The target was the bacilliredoxin SAR1441 from Staphylococcus aureus: MNAYDAYMKEIAQQMRGELTQNGFTSLETSEEVSEYMNQVNADDTTFVVINSTCGCAAGLARPAAVAVATQNEHRPTNTVTVFAGQDKEATATMREFIQQVPSSPSYALFKGRDLVYFMPREFIEGRDINDIAMDLKDAFDENCK

The starting binder was a nanobody (VHH) of 122 residues: EVQLVESGGGLVQPGGSLRLSCAASGFTSSSNVFSWVRQAPGKGLEWIGRIFYNGTTNYNPSLESLVTISRDNSKNTLYLQMNSLRAEDTATYYCARERPSRVDPLLRLDYWGQGTTVTVSS

Modelled complex:
Amino acid sequence: MNAYDAYMKEIAQQMRGELTQNGFTSLETSEEVSEYMNQVNADDTTFVVINSTCGCAAGLARPAAVAVATQNEHRPTNTVTVFAGQDKEATATMREFIQQVPSSPSYALFKGRDLVYFMPREFIEGRDINDIAMDLKDAFDENCK
Amino acid sequence: EVQLVESGGGLVQPGGSLRLSCAASGFTSSSNVFSWVRQAPGKGLEWIGRIFYNGTTNYNPSLESLVTISRDNSKNTLYLQMNSLRAEDTATYYCARERPSRVDPLLRLDYWGQGTTVTVSS
Repeated sequence: MNAYDAYMKEIAQQMRGELTQNGFTSLETSEEVSEYMNQVNADDTTFVVINSTCGCAAGLARPAAVAVATQNEHRPTNTVTVFAGQDKEATATMREFIQQVPSSPSYALFKGRDLVYFMPREFIEGRDINDIAMDLKDAFDENCK
Repeated sequence: EVQLVESGGGLVQPGGSLRLSCAASGFTSSSNVFSWVRQAPGKGLEWIGRIFYNGTTNYNPSLESLVTISRDNSKNTLYLQMNSLRAEDTATYYCARERPSRVDPLLRLDYWGQGTTVTVSS
């Protein structure tokens, strides 16, 4: 492992912390993803943030997710994250559950094992953060009662 | 108050072209995603395509060669250009605000215009 790779891992840990310090569980292996997703109850809601090192994740996706997950009246039962590019196997396994065109950053919301909401990068990049938060709020209000 | 107003419909001959407009107003957001949808007489809704704030578009694959969606953000207007029109393109055309959801784009539309009717006939 060269010095650049070590530096990028340290930066990635800060980015994980933005979510984990706010109640998100970081799923970092394929086994962790499988075990977590296979154990949820049919009525549980699980909010998934597909994390990324890109600027729109830093400026938009993580802050919007944290704001809504910590402040909204109706909240998912579970909040989890996988880190695209850093935890490639975990991300690929989570995408097997999502079954949408791969996108990072992105959001998914499950009810039990059923995907009930997906927001790809195109609905995040270049948007006003308040619009993103409003969309997430509506998804939580509709599905997490 | 939120409004979407379509215009530009009418009678056109087969092989002709038509550009529909949709004027959007009253949205509190500046970064909305909009879709065009049509409904032929006696048929269900058919999603045509969407346009993002930045001008990126996605289309129903079966219609992609026939239509072009564009937008002018300074005028809060989106457009649907249709070429080589056929009798089967006779429909009411709607614009609608799209929000993220699963795969089915019709389930993602929360504000709808009144529609504009296009009739393709000799």

The site on the target comprised a largely hydrophobic strand from L115 to M119, loop residues E122, F123 and R127, and an acidic helical face made of D131, M134, D135, D138, A139, E142 and N143. Numbering is sequential along each chain, with no antibody scheme. All structures and binding outcomes here were computed, and none was measured. Each step changed the best design so far, called the reference.

Given S29->K + P100->I + R102->W, one change in CDR1 and two in CDR3, the model expected diminished binding. Neither this variant nor the starting design could be placed reliably on the target, so contacts offered no explanation. The start remained the reference.

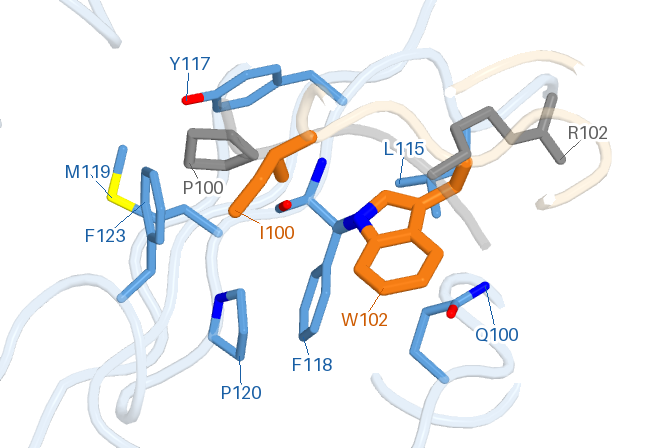
P100->I + R102->W, with old side chains gray, new ones orange, and target residues in blue, including Y117, F118, M119 and F123. Dashes in these pictures mark polar contacts in a single prediction; a bond that most other predictions lack is treated as absent in the text.

Under the R102->G variant, which removed a long, positive side chain from CDR3, interaction with the target was predicted to be disfavoured. Again there was no trustworthy pose to interpret, and the change was dropped.

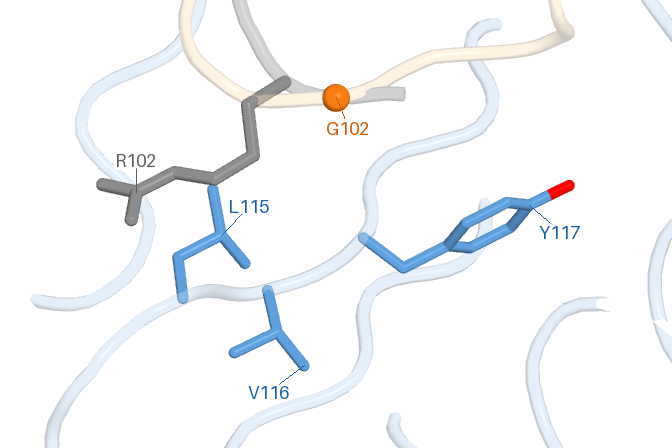
R102->G, with target residues L115, V116 and Y117.

Following S31->N + S101->A + R102->G, in CDR1 and CDR3, the modelled complex showed about the same binding. The two added changes apparently offset the cost of G102, but the binder's placement stayed uncertain and the reference stood.

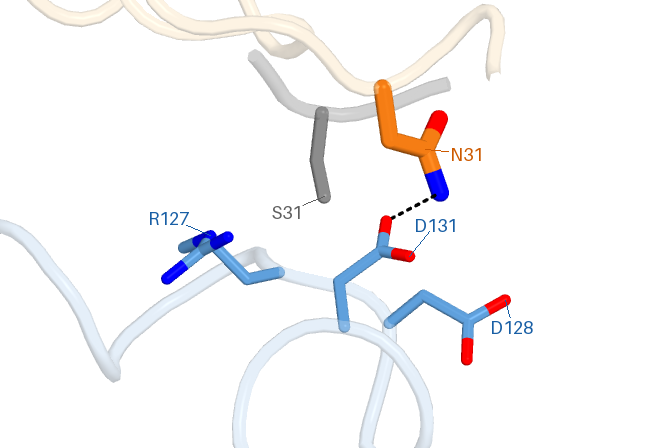
S31->N, with target residues R127, D128 and D131.

S29->K + S101->G + R102->W in the binder greatly strengthened predicted binding, and a defined pose appeared. In CDR1, K29 lay against target D131, M134 and D135 and formed a salt bridge with D135, despite the nearby positive charge of target R127. In CDR3, G101 hydrogen-bonded backbone to backbone with target F118. W102 spanned target Y117, D138, A139, E142 and N143, with a hydrogen bond to D138.

K29 and W102 had also been present in the first step, which suggested a role for glycine, perhaps in letting the loop bend to meet the strand. That comparison differed at position 100 too, so it isolated nothing. This design became the reference.

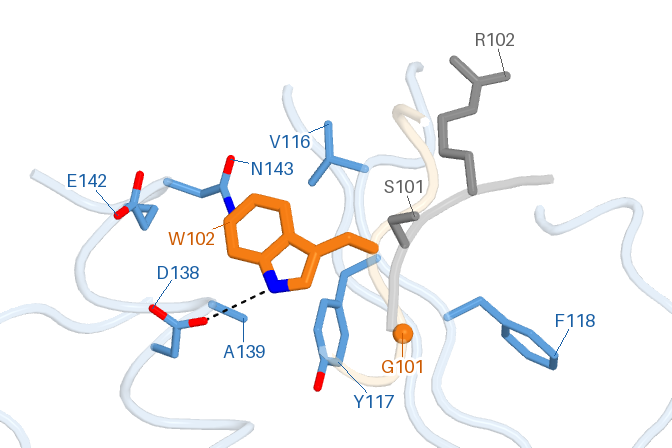
R102->W + S101->G, with the old binder laid onto the new pose and target residues including Y117, F118, D138 and E142.

Y53->S in CDR2 was worth a look, because it hardly moved predicted binding. The tyrosine had rested on target R127 and hydrogen-bonded to the backbone of E122 and E125, whereas serine only grazed D131. Neighbours may have compensated: binder R50 reached target F123, F52 reached R127, and N54 bonded to the backbone of G126. Y53 was retained.

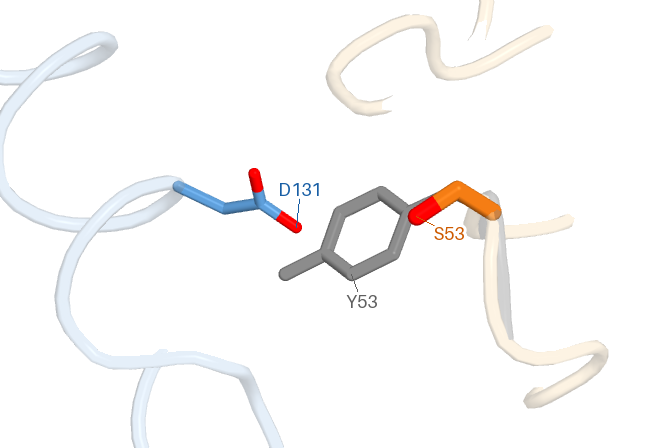
Y53->S, with the old binder laid onto the new pose, and target residue D131.

K29->S + G101->A + W102->R amounted to a large downgrade in predicted binding. The defined pose vanished, along with the salt bridge to target D135, the backbone bond to F118 and the tryptophan's broad contact. This was nearly a return to the starting sequence, and it did not separate the three positions. The reference was kept.

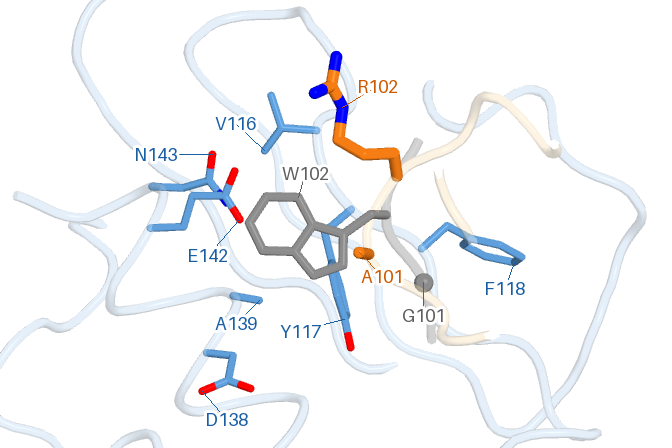
W102->R + G101->A, with target residues including Y117, F118, D138 and E142.

Given K29->Y + V33->W + V103->I, the model expected weaker binding. Y29 found no lasting contact in place of the lysine's salt bridge, while binder T28 left target M134 and S30 lost its bonds to D131. Further along CDR1, W33 kept target F123 and added R127. In CDR3, I103 preserved valine's strand contacts, including the backbone bond to target V116. The loosening of CDR1 from the helix seemed the likeliest cause, and none of the changes was adopted.

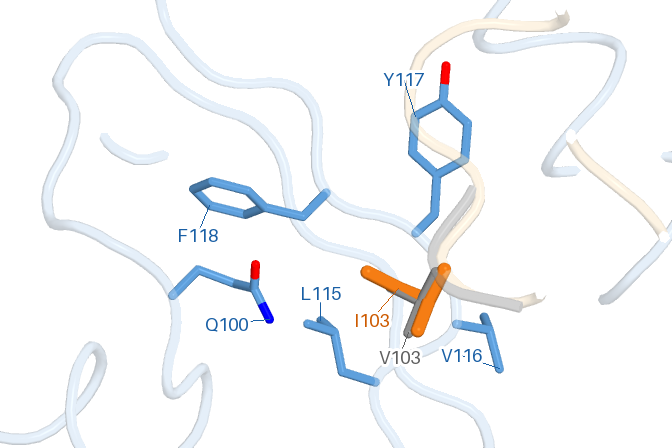
V103->I, with target residues including L115, V116 and Y117.

Under the P100->I variant, the predicted interaction was favoured. Both residues made a backbone hydrogen bond to target Y117 and touched F123, but isoleucine exchanged contact with D135 for contact with M119. Methionine was plausibly a better partner than aspartate for a nonpolar side chain. The gain came even though binder S31 lost some contact with target R127 and V33 left F123. I100 entered the reference.

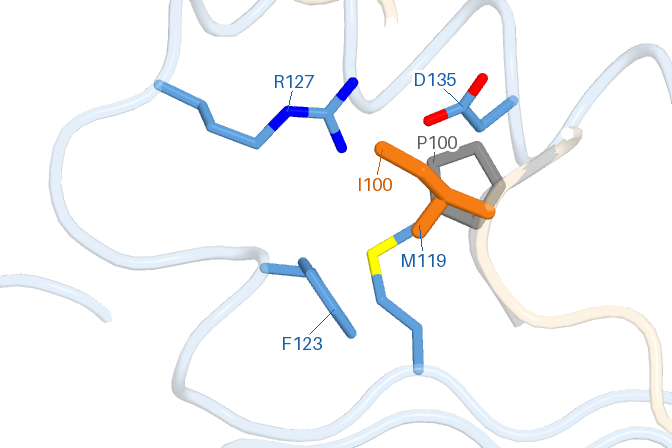
P100->I, with target residues M119, F123, R127 and D135.

Following T28->F + K29->I + S30->H, the modelled complex showed severely impaired binding. None of the new CDR1 residues held on to the target, where T28 had touched M134, K29 had paired with D135 and S30 had bonded to D131. Binder S31 also lost its bonds to target R127 and D131. The acidic helix appeared to prefer small hydroxyl groups and a positive charge, though no single change could be blamed. All three were discarded.

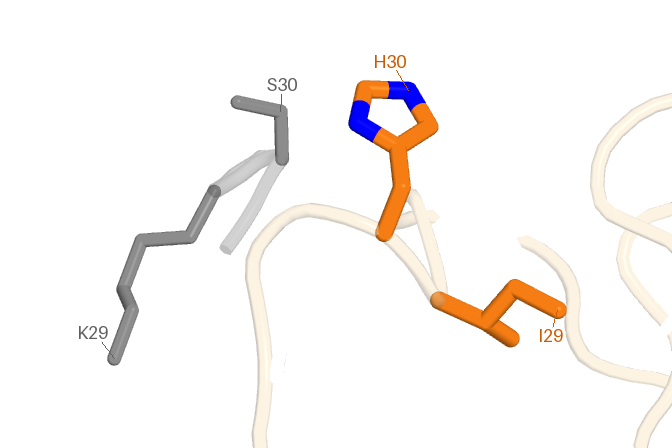
K29->I + S30->H, with the old binder laid onto the new pose and no target residue near enough to draw.

V103->L in the binder greatly weakened predicted binding. Leucine still lay against target L115, V116 and Y117, but the backbone bond to V116 was gone. Binder K29 also left target D131 and M134, although S30 settled against them and W102 gained a bond to D138. Valine and isoleucine, which both made the V116 bond, branch at the beta carbon and favour an extended backbone, so leucine may have disturbed the strand pairing. V103 stayed.

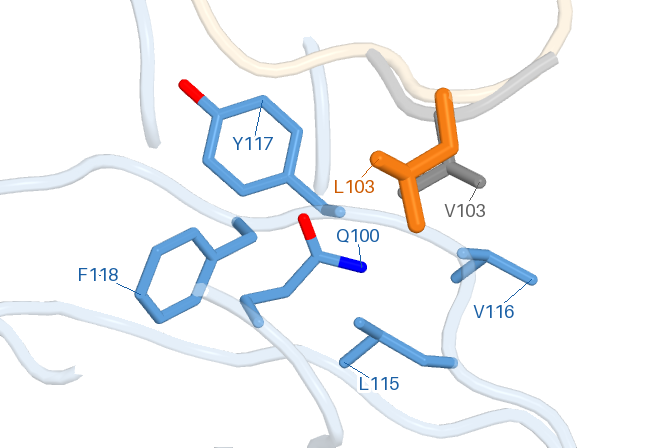
V103->L, with target residues including L115, V116 and Y117.

F52->L + L107->R merited attention, because it improved predicted binding. In CDR3, L107 had only brushed target E142, whereas arginine formed a salt bridge with it and a hydrogen bond to N143. In CDR2, L52 kept the contact with target F123, which binder Y53 now shared. The new charge pair was an attractive explanation, but neither change was tested alone. Both joined the reference.

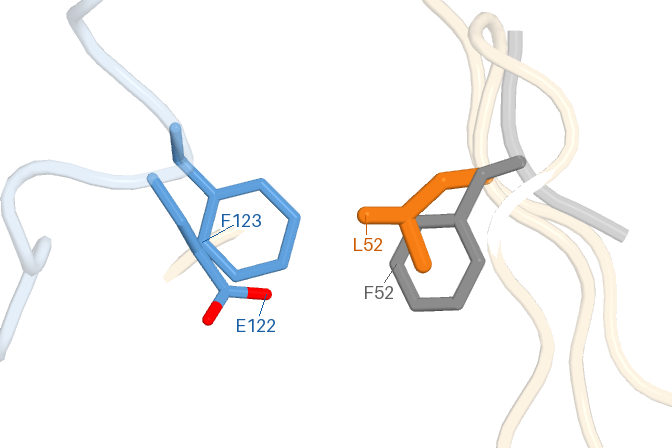
F52->L, with target residues E122 and F123.

I100->P came out as a downgrade to predicted binding. Proline gave up target M119 for D135, and binder R99 lost its salt bridge with target D138. Binder S31 and V33 recovered their earlier contacts, evidently to too little effect. Isoleucine had now outperformed proline in two backgrounds, and it stayed.

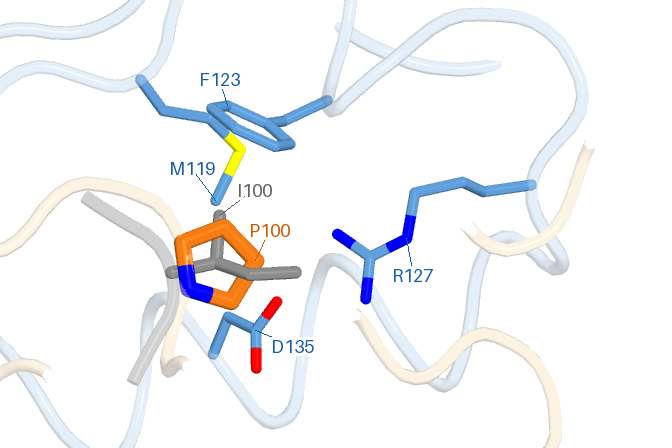
I100->P, with target residues M119, F123, R127 and D135.

Given W102->L, the model expected reduced binding. Leucine reached only target Y117, losing D138, A139, E142 and N143, and neighbouring binder V103 lost its backbone bond to target V116. Either the smaller contact surface or the disturbed backbone could have been responsible. The reference kept W102.

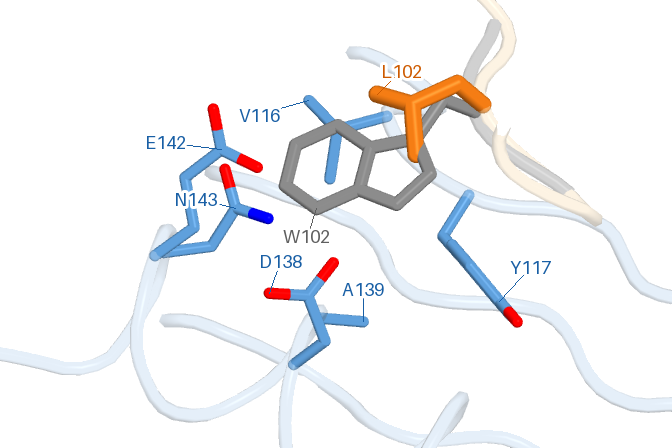
W102->L, with target residues including Y117, D138, A139 and E142.

Under the L52->F + W102->Y variant, the computed interaction was strongly disfavoured. Y102 covered target Y117, A139 and E142 and hydrogen-bonded to E142 and N143, while F52 added target R127 to F123. These local contacts did not explain so large a loss. CDR1 also rearranged, with K29 leaving target D131 and M134 and pairing with D138, which suggested a shifted fit. Neither change was kept.

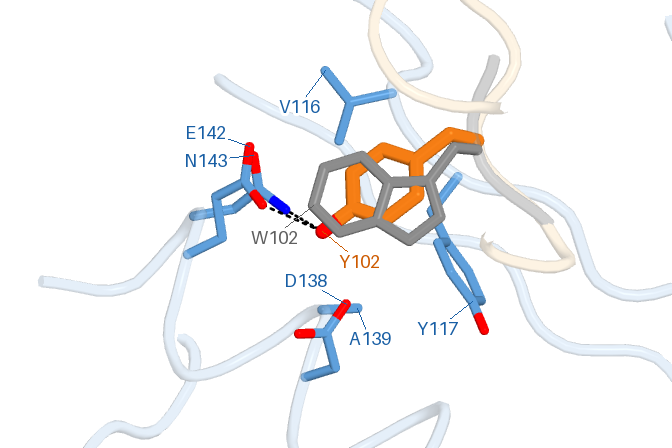
W102->Y, with target residues including Y117, A139, E142 and N143.

Following K29->S + I100->A + W102->G, the complex showed impaired binding in the prediction. S29 bonded to target D131 but made no salt bridge, A100 no longer reached M119, and G102 traded the tryptophan's contacts for a backbone bond to F118. Binder S30 and S31 also lost bonds to target D131. Shortening three side chains probably removed too much interface, and the reference was unchanged.

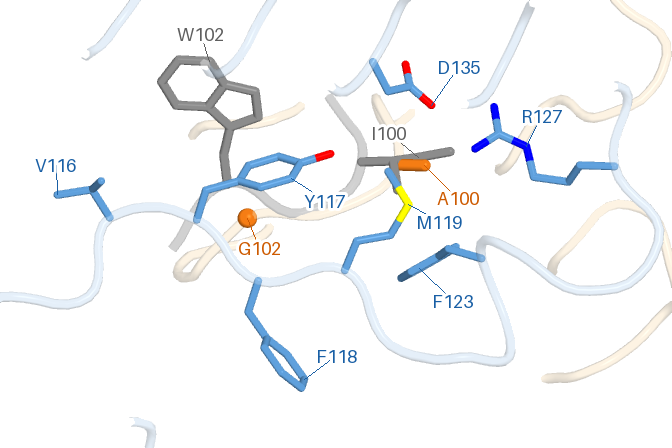
I100->A + W102->G, with target residues including Y117, F118, M119 and F123.

W102->P in the binder left predicted binding about as it was. Like leucine, proline touched only target Y117. Binder R107 gained contact with target E142, and R99 lost its bridge to D138. Tryptophan's broad surface was therefore dispensable in this background. Unlike leucine, proline preserved the bond between binder V103 and target V116, suggesting that loop shape mattered more than bulk. With no clear gain, W102 remained.

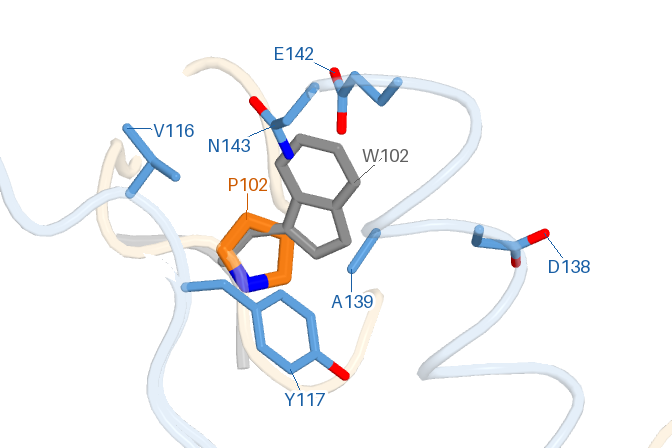
W102->P, with target residues including V116, Y117, D138 and E142.

R50->A in CDR2 was instructive, because it scarcely shifted predicted binding. Arginine had only skimmed target E122 and F123, and alanine made no persistent contact, consistent with a peripheral position. The reference kept R50.

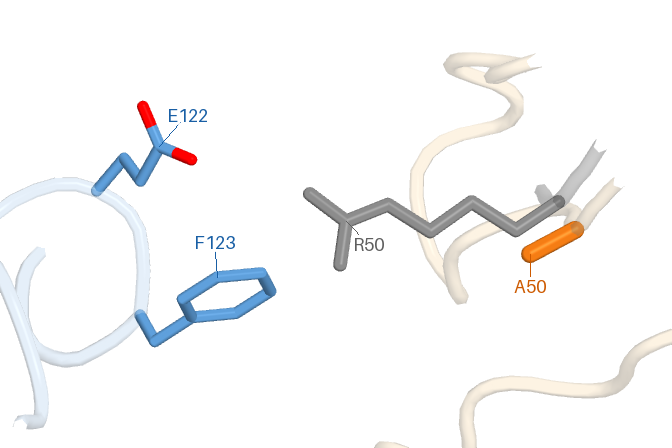
R50->A, with target residues E122 and F123.

The best design overall carried S29->K + F52->L + P100->I + S101->G + R102->W + L107->R. It had a confidently modelled interface and was predicted to bind far better than the start.

Its sequence was: EVQLVESGGGLVQPGGSLRLSCAASGFTKSSNVFSWVRQAPGKGLEWIGRILYNGTTNYNPSLESLVTISRDNSKNTLYLQMNSLRAEDTATYYCARERIGWVDPLRRLDYWGQGTTVTVSS

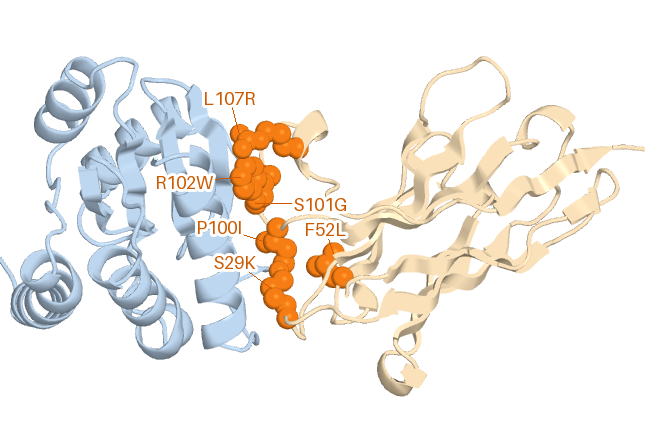
The whole final complex, with the target pale blue, the binder pale orange and side chains that differ from the start as orange spheres.

The predictions favoured a binder whose CDR3 ran along the target strand, with backbone hydrogen bonds from position 100 to Y117, 101 to F118 and 103 to V116. The preferred residues were isoleucine at 100, reaching target M119 and F123, glycine at 101 and beta-branched valine at 103. At 102, tryptophan linked strand and helix, although proline did about as well.

Against the acidic helix, they favoured positive binder side chains, with K29 facing target D135, R99 facing D138 and E142, and R107 facing E142. Small polar residues completed CDR1, with T28 on target M134 and S30 and S31 bonded to D131. Binder L52 and Y53 covered target F123, though positions 50 and 53 tolerated smaller residues. The predictions argued against proline at 100, leucine at 102 or 103, F52 combined with Y102, and bulky replacements across 28 to 30. They also disfavoured shrinking 29, 100 and 102 together, or giving up K29, G101 and W102 as a set.